How does a nanobody grip a site made largely of short loops, where exposed backbone and a tryptophan lie among small nonpolar residues, with charged helices at the edges? That is the problem posed by the target here, a bacterial thioredoxin. All structures below are computed, and every shift in binding is likewise a prediction, with no measurement behind it.

Target sequence: MSSTPKGGTEEFIVHVTDASFDGVVTSDRPVLIDFWAPWCGPCRVIAPVLDELARELGDQVTIGKVNVDEHPGLAGRFGVQAIPQLIFFKDGTEKDRIVGAAPKREIVKRLDALRD

Starting nanobody: QVQLVESGGGLVQPGGSLRLSCAASGFTISDYDMTWVRQAPGKGPEWIATIYGDGSTDYDDSTKGRFTISRDNAKNTLYLQMTSLKPEDTALYYCAKIEGEIGFVYTGSNMYRGPGTQVTVSS

Predicted complex (target, then binder):
């Protein structure tokens, strides 16, 4: 089994930093950014759901994660005061967000709404 | 009034052990997820371990196997047992009460925490 302890494999989940954020969300495909922290229990609950979606949807979407402890400036930029927070982007613009853990079907619904 | 007070820090040689305590008042510690975090000068906060309300635990990989989180519900006190200490473990250690609702937790200033206890690992 892969020894990567957090956030799944590098092939599927994009680990987003202050420097890479704007490049990641500027896409004509839907982009989902998960704001999270390691101490956050509900964040750990949805992590495998996001790994699964990234594998299933492949290049149809981008799923990225921002660790709010490592990148508090990004959390502040989007007013993130509760986690997990799932923010949906297309063409560099926030289109939707979910505050808190959500079932897979709700996440898929929001991603589908952004796909042509 | 919610209060958290850490103790048990100090100067210790590499390879040594310490047990940190976090005395809680104003709430019942076993009703909440409780966590230990450390912060070294010039660095951001670093999560160490969480004990959940149900008693289960999670650890950051960097300290897993060396540090153990526990609690004594009768004393309303959280503990961090640290062994095989390294100079890299030098930091201010503080405990925090994780607050949230079903499905999410609050971040930043919404996290209730104590003033911390200093751990210095040096020869």
């Amino acid at each position: 089994m892969s020894s990567t302890p957090k956030g799944g494999t590098e092939e599927f989940i994009v680990h987003v930093t202050d420097a890479s954020f704007d490049g990641v969300v500027t896409s004509d495909r839907p982009v989902l950014i998960d704001f999270w922290a390691p101490w956050c229990g509900p964040c750990r609950v949805i992590a495998p759901v996001l790994d699964e979606l990234a594998r299933e949807l492949g290049d149809q979407v981008t799923i990225g994660k921002v660790n709010v402890d490592e990148h508090p400036g990004l959390a502040g930029r989007f007013g993130v005061q509760a986690i997990p927070q799932l923010i949906f982007f297309k063409d560099g613009t926030e289109k939707d967000r979910i505050v808190g853990a959500a079932p897979k079907r709700e996440i898929v619904k929001r991603l589908d709404a952004l796909r042509d | 009034q919610v209060q958290l007070v850490e103790s048990g820090g100090g100067l210790v040689q590499p390879g040594g052990s310490l047990r940190l305590s976090c005395a809680a008042s104003g709430f019942t510690i076993s009703d909440y997820d409780m966590t230990w975090v450390r912060q070294a000068p010039g660095k951001g906060p670093e999560w160490i371990a969480t004990i959940y309300g149900d008693g289960s635990t999670d650890y950051d990989d960097s300290t897993k196997g060396r540090f153990t989180i526990s609690r004594d519900n009768a004393k309303n006190t959280l503990y961090l047992q640290m062994t095989s200490l390294k100079p890299e473990d030098t930091a201010l250690y503080y405990c925090a009460k994780i607050e949230g609702e079903i499905g999410f937790v609050y971040t930043g200033s919404n996290m209730y925490r104590g003033p911390g206890t200093q751990v210095t690992v040096s020869s």

Residues are numbered sequentially along each chain, not by an antibody scheme. In the starting model, the binder's CDR3 lies along the target's loops, and its G103, V105 and T107 form backbone hydrogen bonds with target A101, I83 and Q81, respectively. Binder W47 rests against target P38 and W39, while binder D58 pairs with target R44. Each round makes one mutation in the template, the best design so far.

Round 1 makes F104G in CDR3, and predicted binding is weaker. The phenylalanine ring lies against target A82 and G100, small residues that leave room for a broad side chain. With glycine there, the model cannot place the binder reliably. Lost nonpolar contact and a floppier loop are both plausible causes. The starting design remains the template.

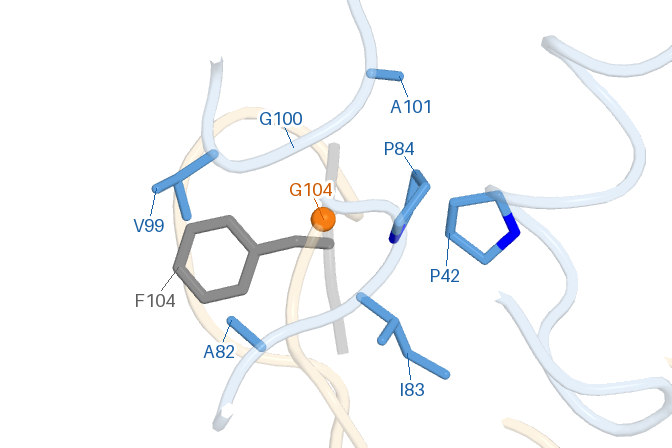
F104G near target A82, V99 and G100, with the old side chain in gray, the new in orange and target residues in blue, the colours used in all close-ups. The close-ups each come from a single predicted structure, whose polar contacts are dashed; only those that persist from model to model count as bonds in the text.

Round 2, V105I in CDR3, gives a predicted loss. Valine nestles among target W39, C40, P42 and I83 while its backbone bonds to that of I83. Isoleucine adds only a methylene group, yet no dependable pose emerges. This suggests a hollow with little spare room, and valine stays.

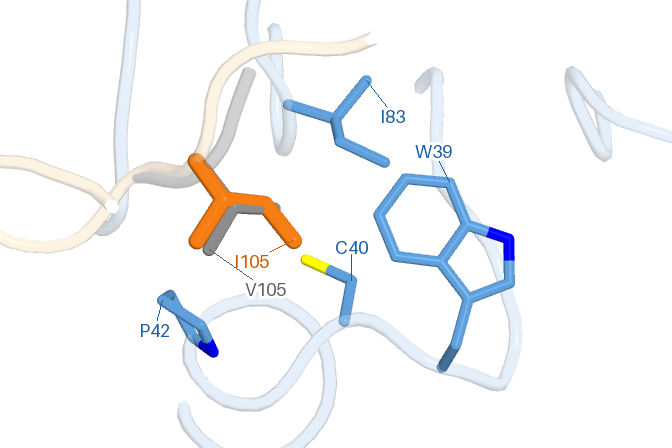
V105I among target W39, C40, P42 and I83.

In round 3, I102R in CDR3 is predicted to bind far better. Neither isoleucine nor arginine holds a steady contact with the target in these models, and the contact gained is elsewhere, between binder framework W47 and target V45. The contacts do not explain so large an effect. I102R is carried into the template.

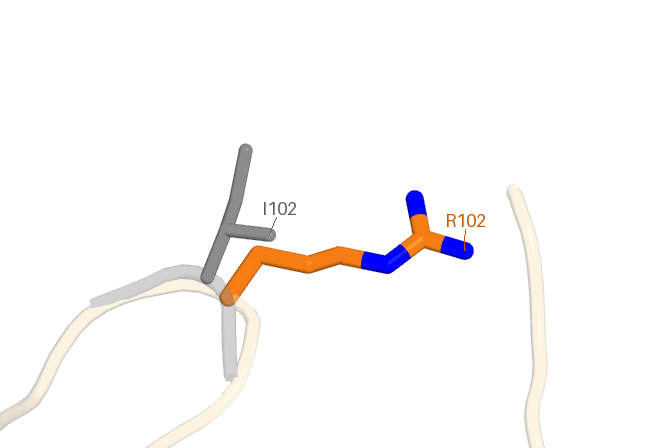
I102R, with no target residue near enough to be drawn.

Round 4 tries G103E in CDR3, at a large predicted loss. Glycine brings the loop close enough for a backbone hydrogen bond with target A101, whereas the glutamate variant has no trustworthy placement. A charged side chain may not fit at such close range, or the loop may need a backbone shape that glycine adopts most easily. Glycine is kept.

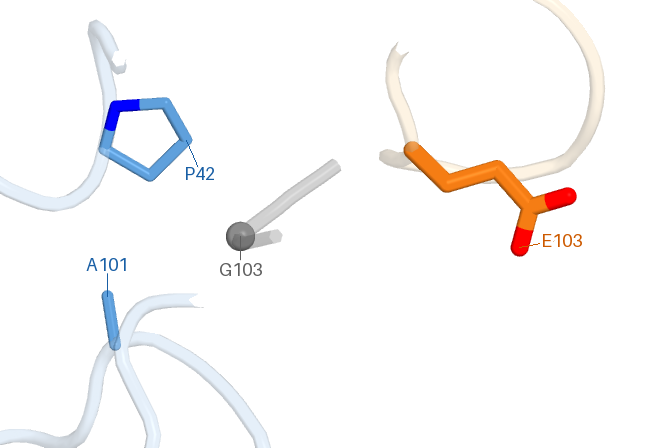
G103E, with the variant laid onto the earlier design's pose beside target P42 and A101.

With Y106I in round 5, predicted binding is much weaker. This CDR3 tyrosine leans on target A82. Isoleucine replaces its flat, hydroxyl-tipped ring with a nonpolar group that branches next to the backbone, which could disturb the loop. The resulting complex is too uncertain to confirm that, and the template is unchanged.

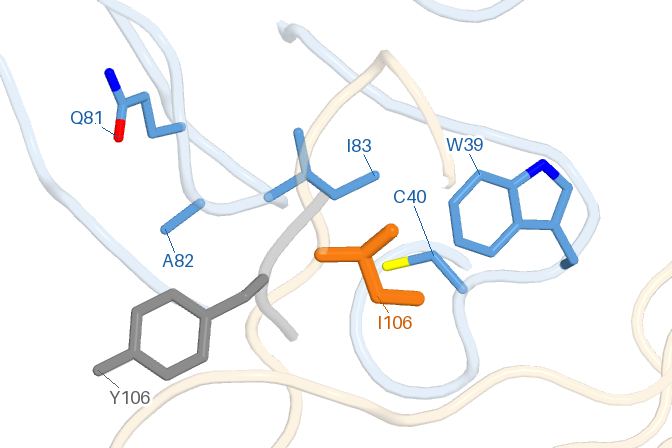
Y106I beside target W39, Q81, A82 and I83.

Round 6 makes S30R in CDR1, and predicted binding is about the same. Neither serine nor arginine keeps any lasting contact with the target, so the added positive charge apparently finds no partner here. The mutation is not carried forward.

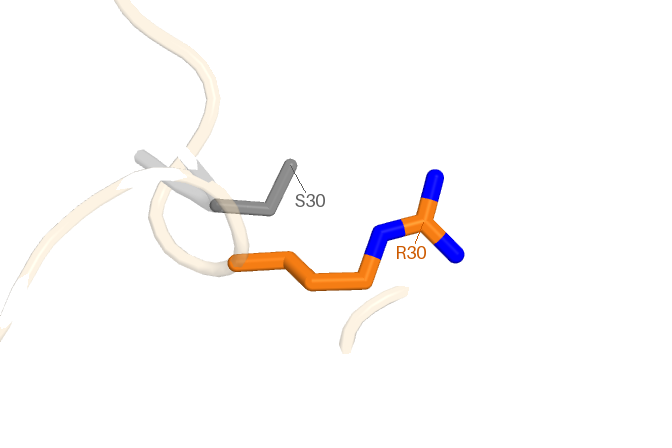
S30R, with no target residue within drawing distance.

Round 7, T50L in CDR2, brings a predicted gain. Threonine has no consistent target contact, while the longer, nonpolar leucine just grazes target V45. Other contacts rearrange. Binder I98 moves from target W39 to P42, and binder R102 settles against target I98 and G100. Binder E46 loses its salt bridge with target R44, and binder V105 loses touch with target P42. The benefit may come as much from this reseating as from leucine's own contact. The template now carries I102R and T50L.

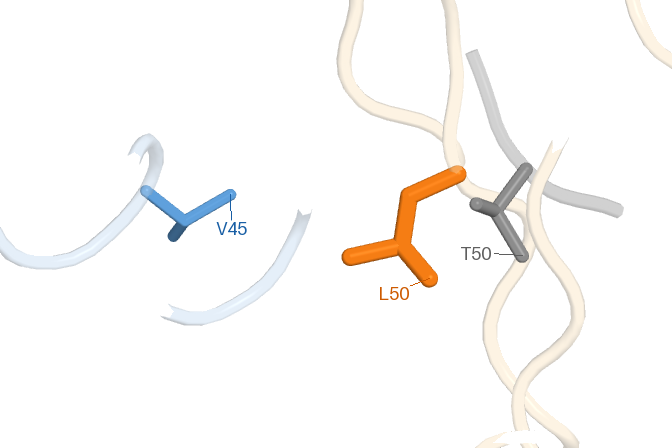
T50L next to target V45.

In round 8, R102P is predicted to bind far worse. In the current template, the arginine lies along target I98 and G100, makes a backbone hydrogen bond with A101 and forms a salt bridge with E106, although the like charge of target R110 is close. Proline, which lacks both the charge and a backbone NH, keeps none of these contacts. Elsewhere, binder W47, I98 and V105 regain target P38, W39 and P42, respectively, while binder P45, W47 and D58 lose target W39, G41 and V45. Arginine stays.

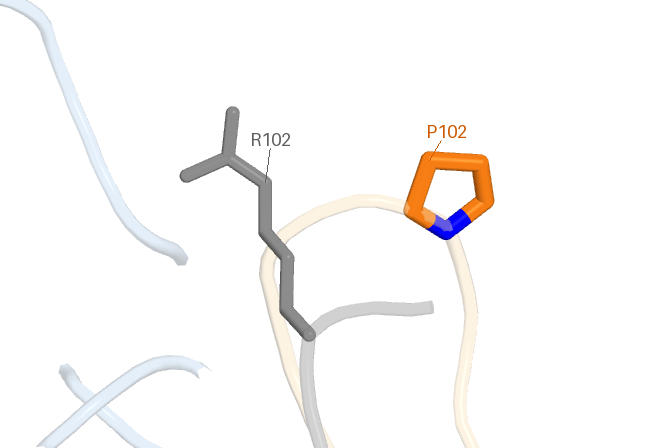
R102P, with the old binder laid onto the new pose and no target residue close enough to show.

Round 9 restores the starting residue with R102I, and the predicted loss is large. Isoleucine cannot replace arginine's salt bridge to target E106, and it has less reach along target I98 and G100. The variant finds no convincing pose and is set aside. The result agrees with round 3, now with leucine at binder position 50.

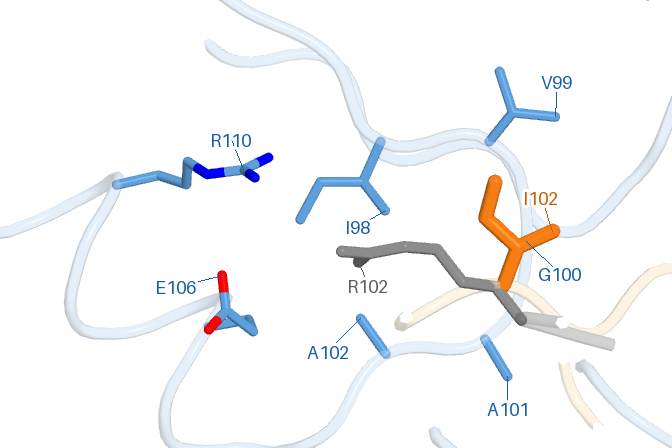
R102I alongside target I98 through A102, E106 and R110.

Round 10 tests Y106L, and predicted binding is far weaker. Tyrosine now only brushes target W39, Q81 and A82, yet swapping in leucine leaves the binder's position unresolved. Such light contacts hardly account for the drop. Because leucine branches farther out than isoleucine, branching beside the backbone cannot explain both results. The template keeps tyrosine.

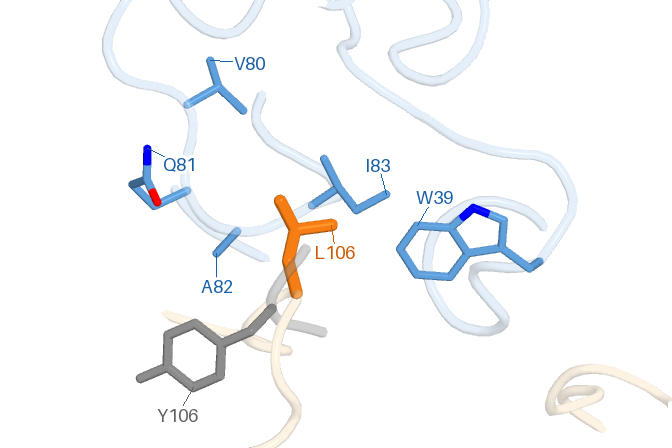
Y106L near target W39 and V80 through I83.

V105L, in round 11, is predicted to bind much worse. The template's valine fits against target W39, C40 and I83 and retains its backbone bond to I83. Leucine is similarly nonpolar but longer and differently branched, and it yields no reliable complex. As with isoleucine, shape seems to be the obstacle, and the mutation is dropped.

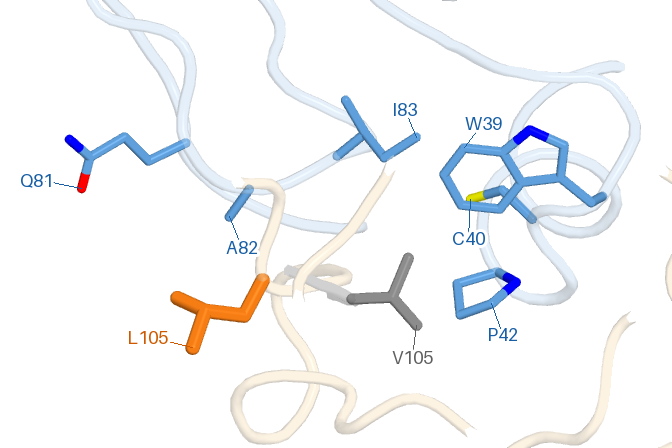
V105L among target W39, C40, P42 and I83.

Round 12 makes V105G, for a large predicted loss. Glycine removes the side chain that meets target W39, C40 and I83, and the model no longer settles on a binding mode. The backbone could in principle still bond to target I83, but it probably needs valine's packing and stiffness to hold it there. Valine is retained.

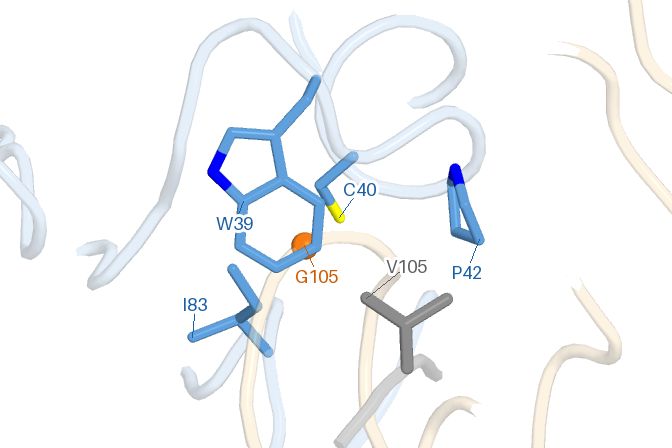
V105G, with the variant placed on the earlier design's pose near target W39, C40, P42 and I83.

Predicted binding is also far weaker with V105A in round 13. Alanine's lone methyl group presumably falls short of the surface that valine covers on target W39, C40 and I83, though the pose is too doubtful to tell. With both larger and smaller residues faring worse, the hollow appears closely matched to valine, which stays.

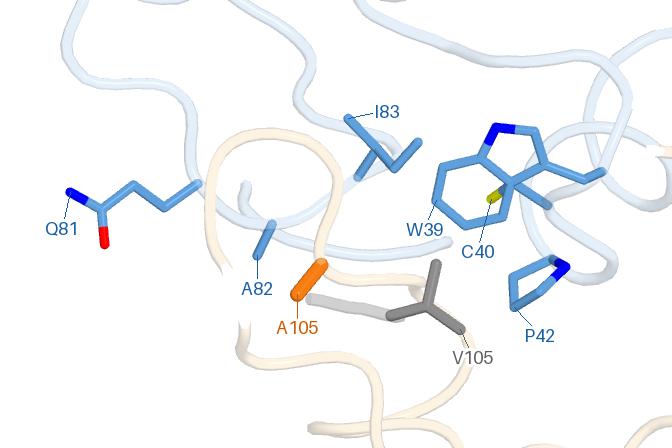
V105A, with the variant overlaid on the earlier design's pose near target W39, C40, P42 and I83.

Round 14 reverses a charge with R102E, and the variant is predicted to bind far worse. Arginine's packing, backbone bond and salt bridge disappear, and glutamate makes no stable contact in their place. The binder shifts, with its P45, W47 and D58 coming away from target W39, G41 and V45. Repulsion from target E106 is a likely contributor, and nearby target R110 offers no evident rescue. The template stands.

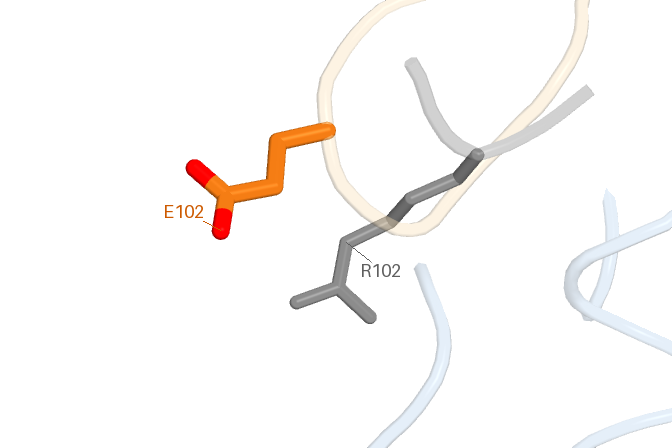
R102E, with the old binder superposed on the new pose and no target residue near enough to draw.

Round 15 makes Y106Q, and predicted binding is stronger. Glutamine skims target W39, Q81 and A82 just as tyrosine does, so the contacts leave the gain unexplained. Tyrosine and glutamine both have polar ends, which isoleucine and leucine lack. One reading is that this lightly engaged position suits a side chain comfortable in water, particularly a slim, flexible one. Y106Q joins I102R and T50L in the template.

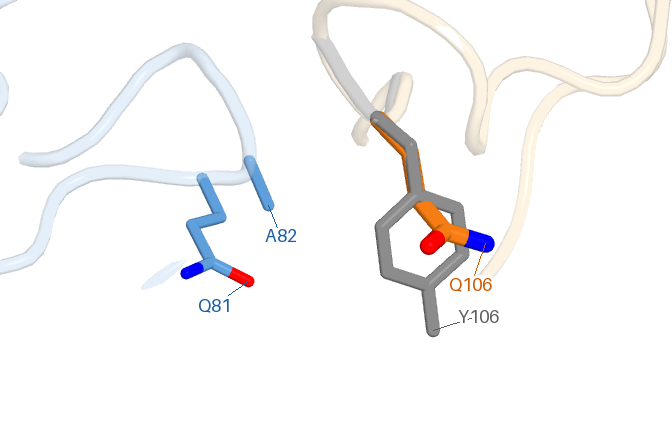
Y106Q beside target Q81 and A82.

Round 16 applies R102E to the new template, again with a large predicted loss. Here arginine stretches across target I98, G100, A101 and A102 and pairs with E106. Glutamate holds on to none of them. The acidic side chain is thus disfavored whether binder position 106 is tyrosine or glutamine, and arginine is kept.

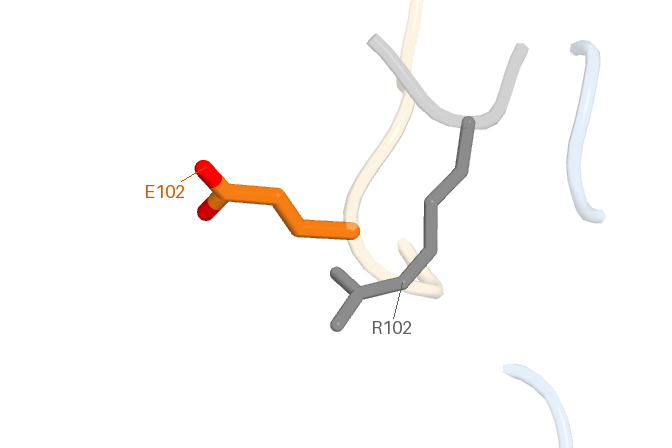
R102E in the Q106 background, with the old binder laid onto the new pose and no target residue in drawing range.

In round 17, R102Q is predicted to bind worse. Glutamine still rests on target G100 and A102 and makes a backbone hydrogen bond with A101, but it lacks the contact with target I98 and the salt bridge to E106. Preserving part of arginine's footprint may be why it costs less than glutamate. It is not adopted.

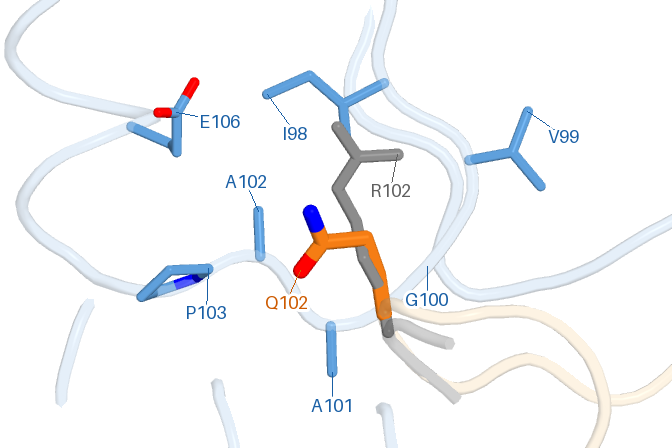
R102Q along target I98 through P103 and E106.

Round 18 tries D58W in CDR2, and predicted binding is much weaker. In this template the aspartate sits against target V45, on the helix that also carries R44. Tryptophan might seem a good partner for valine, but the variant cannot be positioned with confidence. The ring may be too bulky, or the negative charge may matter near target R44, and this mutation cannot separate the two. Aspartate remains.

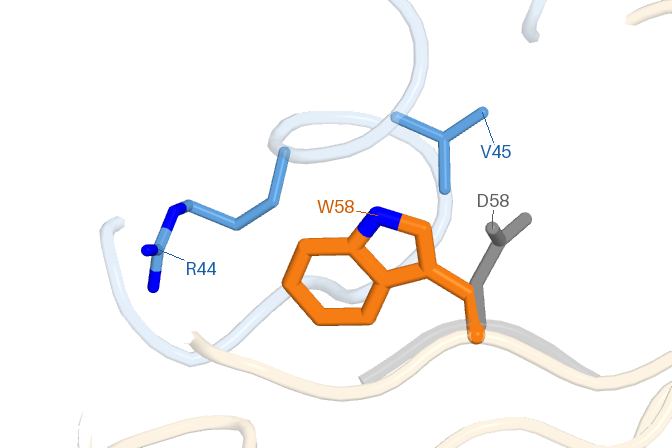
D58W, with the variant laid onto the earlier design's pose beside target R44 and V45.

Round 19, R102L, gives a large predicted loss. Leucine touches target G100 and A102 but gives up target I98, A101 and the salt bridge with E106, and binder D58 parts from target V45. Glutamine, which packs on the same residues but adds a backbone bond, loses less. Nonpolar contact alone therefore seems insufficient here, and the template is unchanged.

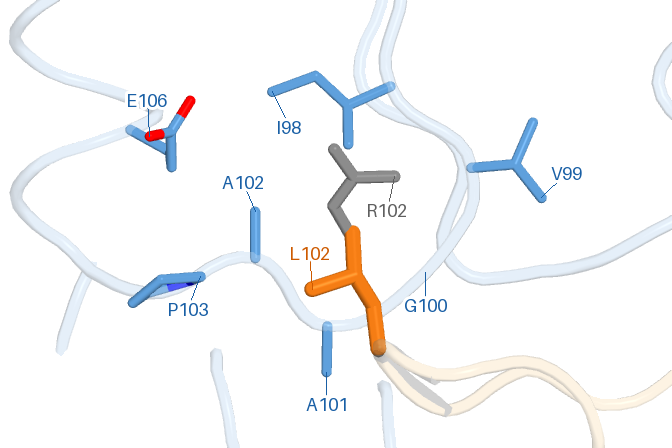
R102L along target I98 through P103 and E106.

The best design overall is the template from round 15, carrying T50L, I102R and Y106Q. It is predicted to bind far better than the start, and its interface is modelled with confidence.

Final nanobody: QVQLVESGGGLVQPGGSLRLSCAASGFTISDYDMTWVRQAPGKGPEWIALIYGDGSTDYDDSTKGRFTISRDNAKNTLYLQMTSLKPEDTALYYCAKIEGERGFVQTGSNMYRGPGTQVTVSS

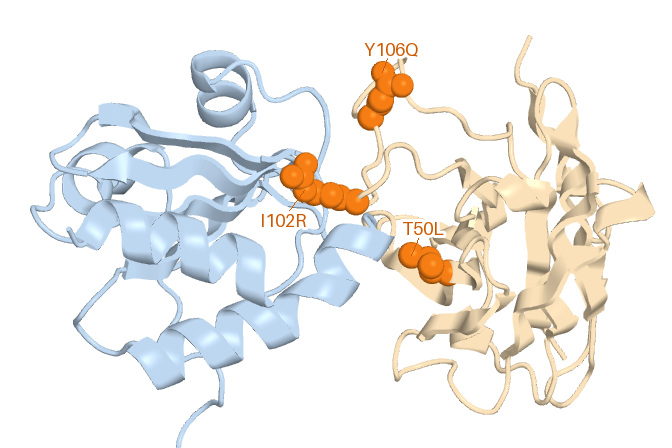
The whole final complex, with the target in pale blue, the binder in pale orange and the side chains that differ from the start as orange spheres.

Against this target, the predictions favor a CDR3 that pairs its backbone with the exposed loops, through binder G103, V105 and T107 to target A101, I83 and Q81. Along that stretch they prefer glycine at 103, the phenylalanine ring at 104 over target A82 and V99, and valine at 105 against target W39 and C40. At binder 102 they favor arginine, whose long chain covers target I98 and G100 through A102 while its charge meets target E106. Binder 106 does best with polar glutamine among the residues tried.

Around that loop, the favored design puts nonpolar leucine at binder 50, against target G41 and P42 in the final model. It keeps the small, acidic D58 beside target V45 and pairs binder D60 with target R44. Binder P45, W47 and M111 gather around target W39, although these positions, like D60 and T107, are untested by mutation. The predictions argue against resizing binder V105, stripping the ring from F104, or placing glutamate at 103, branched nonpolar residues at 106 or tryptophan at 58. They also disfavor every tested replacement for R102, especially acidic or nonpolar ones.